Scientist: Which surface does this 83-residue minibinder cover on its target, an SRPBCC domain-containing protein from Alphaproteobacteria?

The target sequence: MTDIRKIENPFFVKVERDFDASVETVFDAWLDGKNVGNWLFATPDGIMKEVDVDPREGGRFIIGEQRGEEYARHVGRYHLIDKPKKIIFSYYYETGDEDELESNVVIEFKATEQGCSIILTHEMDDVYAEYEESAINGWTMIFDGLDAIL

The starting binder: MSEEEERRREEEREIYRDFLDEAERIIELQFPGVSSPSERRQLLKELLRRFKEKFKKGGFDVYDPPFLWLAAKLVRRIFRFLR

Predicted complex (target, then binder):
């Protein structure tokens, strides 16, 4: 495990979700470069244009979606891939290279009686504290998309 | 994409541009008295709060996921002023 990037003034959002698929299946979906762009950072009206995933510790990902006239380019890096228990990645929304506004995502997977449970913790700079509900809704939408492809 | 969705996106861009102009004026008026890194962060937080309120008054769902991404764009736009 590499050290996650420190955010000096952190703010945390936690989202939990159950899935009817095995822990291995759900875990692998986060790292599947062929299909991850169908749900991760995807929006209902967007057109996914870039999906470039190096699914290893220290590997980079790029997930870029055209949203009307705006191009939403998510650039990230995997810090931990502990199959099937835990993934840690960081990312930022690219229109610059400022890494102090980079966020960290910790995903914990647990087997359940019916499949798998995820606890996702998103660490952001606390300047975004007023946007907690937007962040929760964003991950909920992403999880709905993940559920639809499982 | 529906005609209604295209109209809403155009309205979104207009509100965003109007807010950038407003934010620049607020920074110019307040920045001489806002000199520490901590005070500059508080100004950024206030601008983000006002940004949310401006979109809410414009009839947008400020809890929708794209709104956080729009806020991130705003932060990078004005971040140079806070350095």

Colleague: It covers a helical stretch bearing the target's V127, Y131 and A135, along with neighbouring strands and loops. Acidic side chains, including D125, D126 and E130, border that nonpolar patch. Every structure and binding effect here is computed, not measured.

Scientist: What do the binder replacements R49Q and L68D do together?

Colleague: The modelled interface deteriorates, and the starting design remains the incumbent. In helix 2, R49 lay against the target's E130; in helix 3, L68 rested on its Y131 and A135. No reliable pose emerges. Burying aspartate on a nonpolar patch is plausibly costly, though neither replacement is isolated.

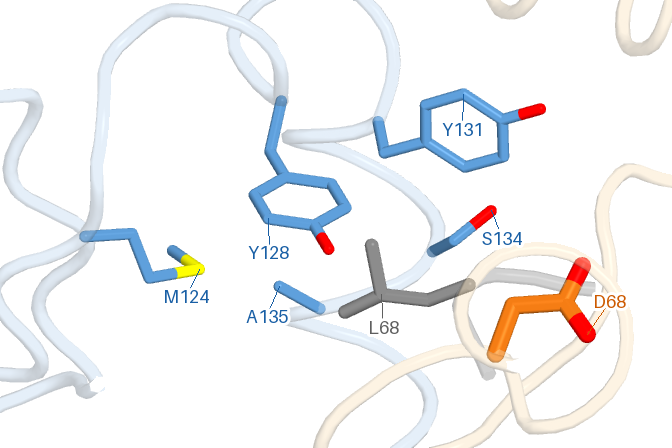
L68D near target Y131 and A135, with the old side chain gray, the new one orange and target residues blue. Only one of the repeated predictions is pictured each time, with dashes for its possible hydrogen bonds; the text follows the consensus of the predictions, so the two can differ.

Scientist: And L48F, in helix 2?

Colleague: It is predicted to be neutral, so the incumbent stays. Phenylalanine keeps leucine's contacts with target V127 and Y131 and reaches Y128, which the binder's V75 stops touching. The gain and loss may cancel.

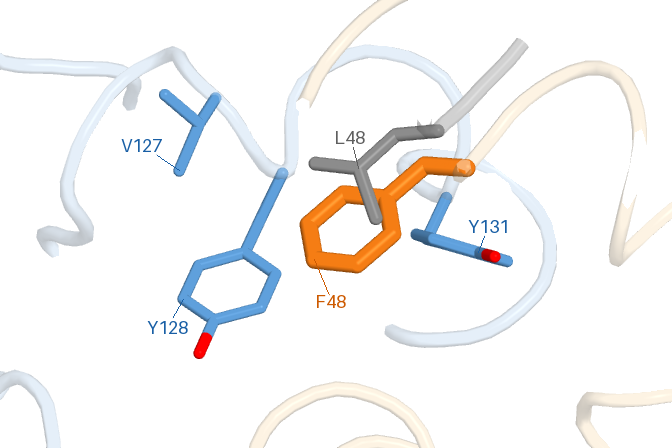
L48F with target V127, Y128 and Y131.

Scientist: What about R41E with F79L?

Colleague: That design is far less likely to bind, by the model, and is dropped. R41, in helix 2, formed salt bridges with target D125 and D126, while F79, in helix 3, only grazed target L101. The new pose is uncertain, but glutamate facing those aspartates suggests repulsion.

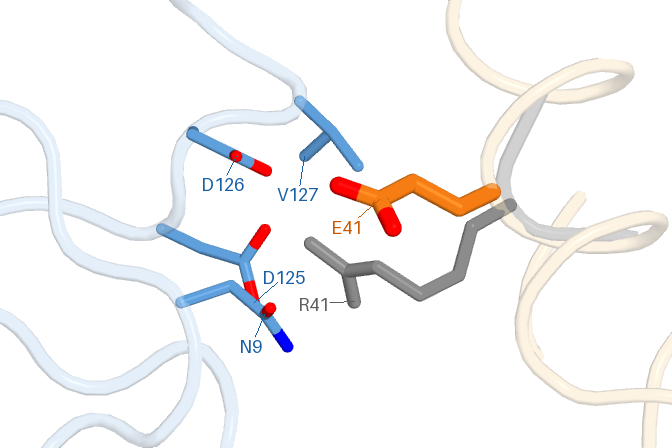
R41E, overlaid on the earlier pose, with target N9, D125, D126 and V127.

Scientist: How does L44I with V75Y fare?

Colleague: Predicted affinity falls sharply, and neither is kept. L44, in helix 2, sat on target V127, and V75, in helix 3, on target L101 and Y128. Tyrosine may be too bulky or isoleucine the wrong shape; without a dependable pose, the cause stays open.

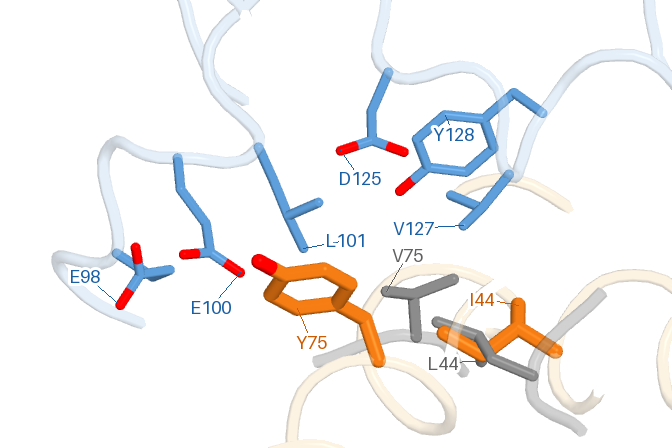
V75Y and L44I, overlaid on the earlier pose, with target L101, V127 and Y128.

Scientist: And F79L alone?

Colleague: It is predicted to stabilize the complex, giving a new incumbent. Leucine merely brushes target D99, so its own contacts explain little. Elsewhere, binder R13 and R80 gain salt bridges to target E69 and D97. This also points to R41E as the problem in the earlier pair.

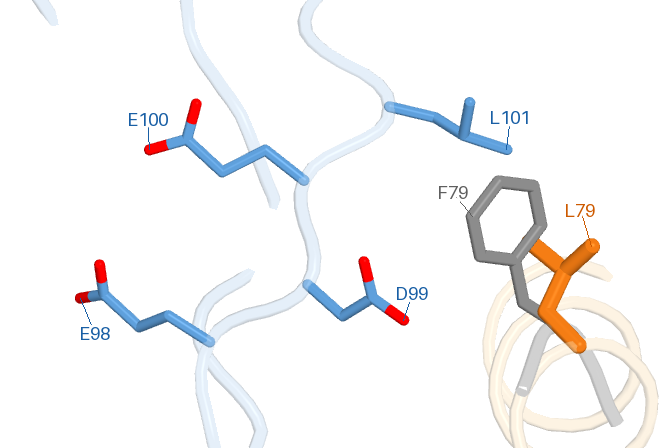
F79L with target E98, D99, E100 and L101.

Scientist: What happens with L44E and A71E?

Colleague: They are predicted to be strongly deleterious, leaving the incumbent in place. L44 covered target V127, and A71, in helix 3, lay against target Y131. No trustworthy pose results. Both put charge at nonpolar contacts near acidic target residues, so either could be responsible.

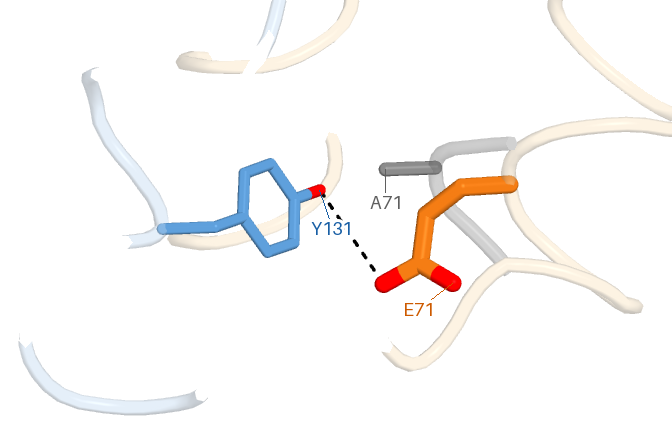
A71E with target Y131.

Scientist: And L82M, near the end of helix 3?

Colleague: Predicted affinity is essentially unchanged, and leucine stays. Neither side chain makes lasting contact with the target.

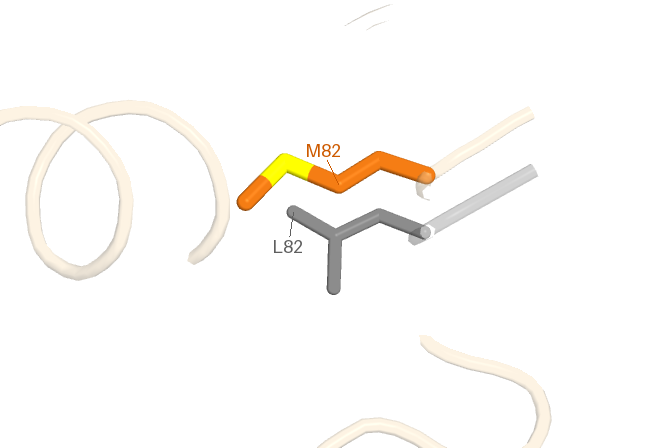
L82M, with no target residue close enough to draw.

Scientist: What about R41K with A71E?

Colleague: The modelled interface deteriorates severely, so both are discarded. R41 touched target N9 and V127 besides pairing with the aspartates, and A71 met target Y131. The pose is unresolved. Since lysine preserves the charge and A71E recurs, I suspect the glutamate, though it never appears alone.

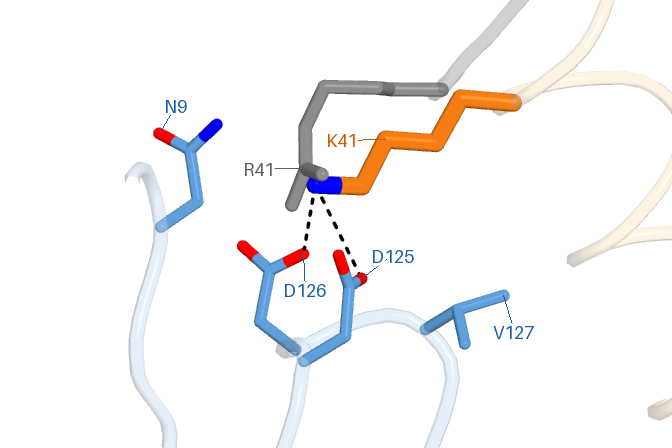
R41K with target N9, D125, D126 and V127.

Scientist: What does L68F do?

Colleague: Predicted affinity rises, and this becomes the incumbent. Leucine contacted target Y128, Y131 and A135; phenylalanine retains them and adds M124 and S134. The larger ring probably fills this largely nonpolar site better. Next door, binder W69 trades target E70 for T43, P44 and M141.

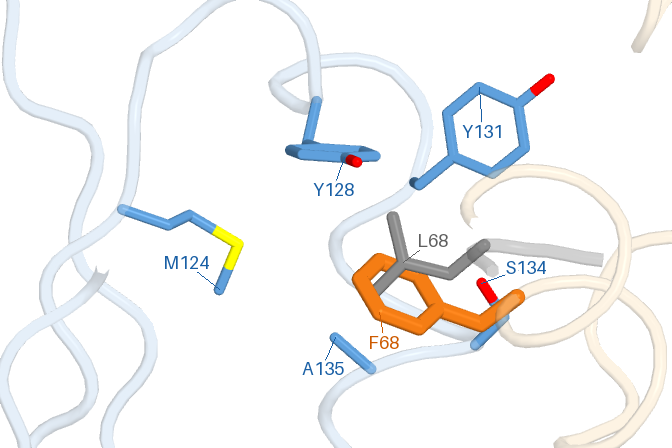
L68F with target M124, Y128, Y131, S134 and A135.

Scientist: And K52L, in helix 2?

Colleague: This replacement is predicted to destabilize the complex greatly, and lysine stays. K52 made a salt bridge with target E130 and a hydrogen bond to its backbone. Leucine's side chain can supply neither, which may explain why no convincing pose remains.

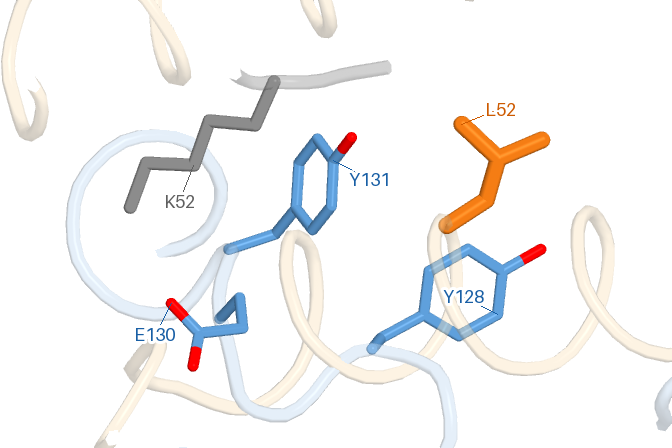
K52L, overlaid on the earlier pose, with target Y128, E130 and Y131.

Scientist: How about Y63A with A72Q?

Colleague: The pair is predicted to be beneficial and is carried forward. In the loop before helix 3, alanine preserves tyrosine's contact with target E133 and backbone hydrogen bond to N137, so the ring seems dispensable. In helix 3, A72 simply touched target Y93; glutamine hydrogen-bonds to it and reaches Y128. That could explain the gain, but the replacements are not separated.

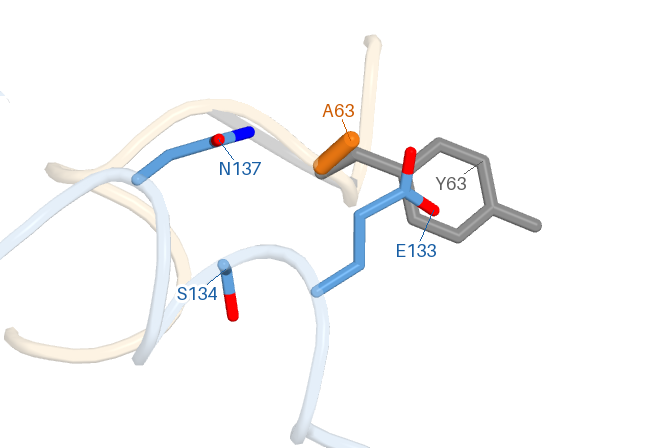
Y63A with target E133, S134 and N137.

Scientist: And K45E, in helix 2?

Colleague: It is less likely to bind, by the model, so the incumbent holds. Contact with target V127 survives, but a salt bridge with D126 gives way to neighbouring negative charges, which presumably repel. Binder K52 also loses its hydrogen bond to the backbone of target E130.

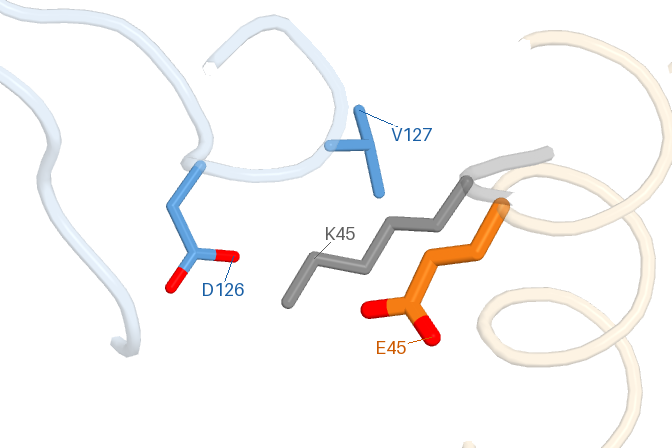
K45E with target D126 and V127.

Scientist: What about D64S with V75L?

Colleague: The modelled interface is about as good as before, and neither is adopted. At loop position 64, both side chains scarcely meet target S134. L75 adds target L101 to valine's contact with Y128, but binder K52 loses its salt bridge, perhaps offsetting that.

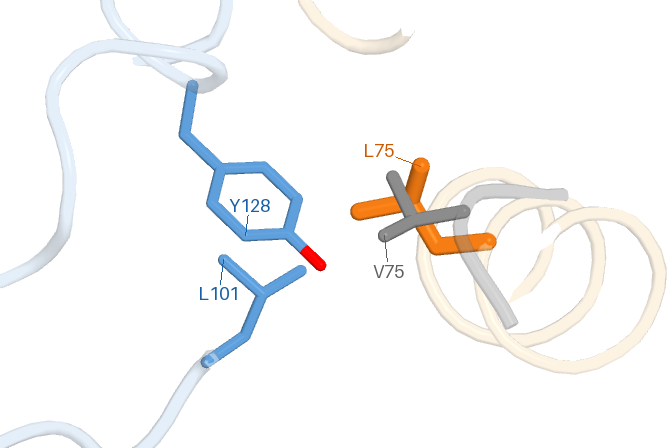
V75L with target L101 and Y128.

Scientist: And D64Y with F68L?

Colleague: Predicted affinity falls, so the incumbent stands. Y64 and L68 make backbone hydrogen bonds with target S134, but leucine loses the ring's packing against it, and binder Q72 loses its hydrogen bond to target Y93. This fits the earlier preference for phenylalanine, although D64Y may contribute.

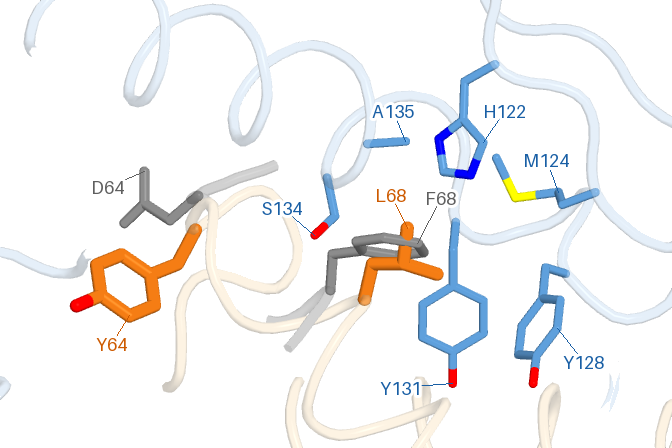
F68L and D64Y with target M124, Y128, Y131, S134 and A135.

Scientist: What do R41H and W69D do?

Colleague: The design is more likely to bind, by the model, and takes over as incumbent. Histidine replaces arginine's salt bridges to target D125 and D126 with hydrogen bonds, so a full positive charge seems unnecessary. In helix 3, W69 lay on target T43, P44 and M141; aspartate instead forms a salt bridge with R67 and touches Y93, both on target strands. Either replacement may carry the gain.

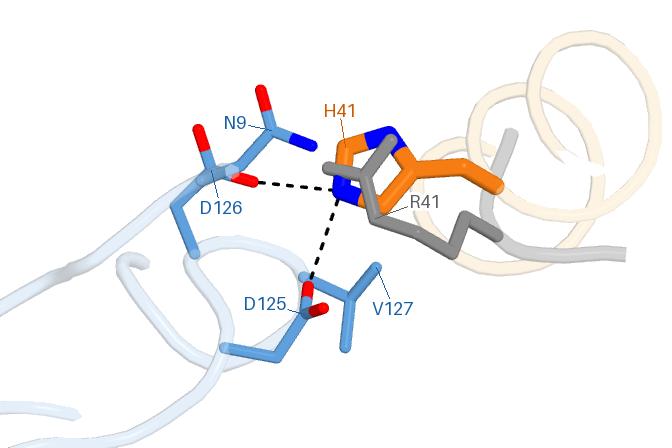
R41H with target N9, D125, D126 and V127.

Scientist: And E12R with K73E?

Colleague: The modelled interface improves, and both are kept. E12, in helix 1, had no stable target contact, whereas arginine forms a salt bridge with target E70. That was the partner of K73 in helix 3, whose replacement settles against target Y93. The changes may cooperate by handing E70 to another helix, but their separate effects are unknown.

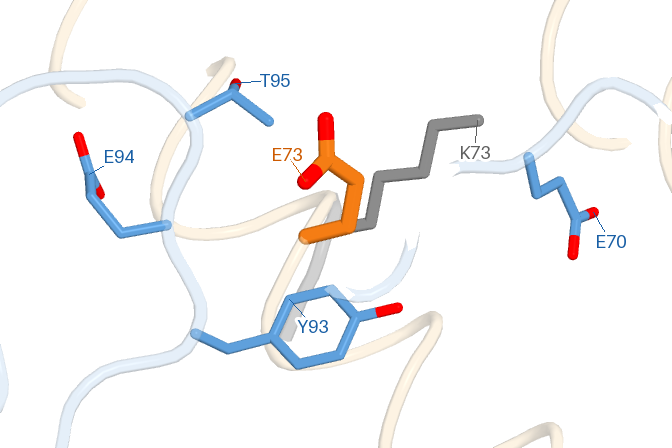
K73E with target E70, Y93, E94 and T95.

Scientist: Which design is best overall?

Colleague: That one, carrying E12R, R41H, Y63A, L68F, W69D, A72Q, K73E and F79L. It is far more likely to bind than the starting design, by the model, and its interface is confidently predicted.

Its sequence: MSEEEERRREERREIYRDFLDEAERIIELQFPGVSSPSERHQLLKELLRRFKEKFKKGGFDVADPPFFDLAQELVRRILRFLR

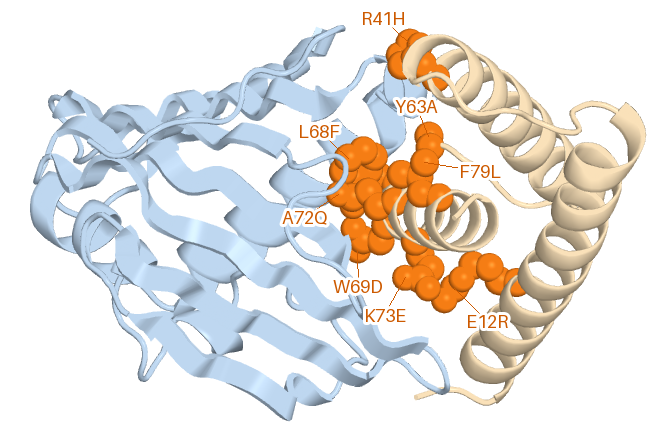
The whole final complex, with the target pale blue, the binder pale orange and side chains that differ from the start as orange spheres.

Scientist: So what does this target want from a binder?

Colleague: The predictions favor a nonpolar centre with matched polar edges. Binder L44, L48, A71 and V75 cover the target's V127, Y128 and Y131, while an aromatic ring at 68 reaches M124 and A135. Around that centre, they favor lysines at 45 and 52 facing target D126 and E130, and a hydrogen-bonding side chain at 41, histidine in the best design. On the strands, binder R12 and D69 pair with target E70 and R67, and Q72 ends up hydrogen-bonded to target Y91, though each arrived with another replacement. Position 79 does better with leucine than phenylalanine, and 63 can be small.

The predictions disfavor acid at 45 and leucine at 52. On evidence from paired replacements, they also argue against acid at 41, 44, 68 or 71, and possibly against a bulky ring at 75.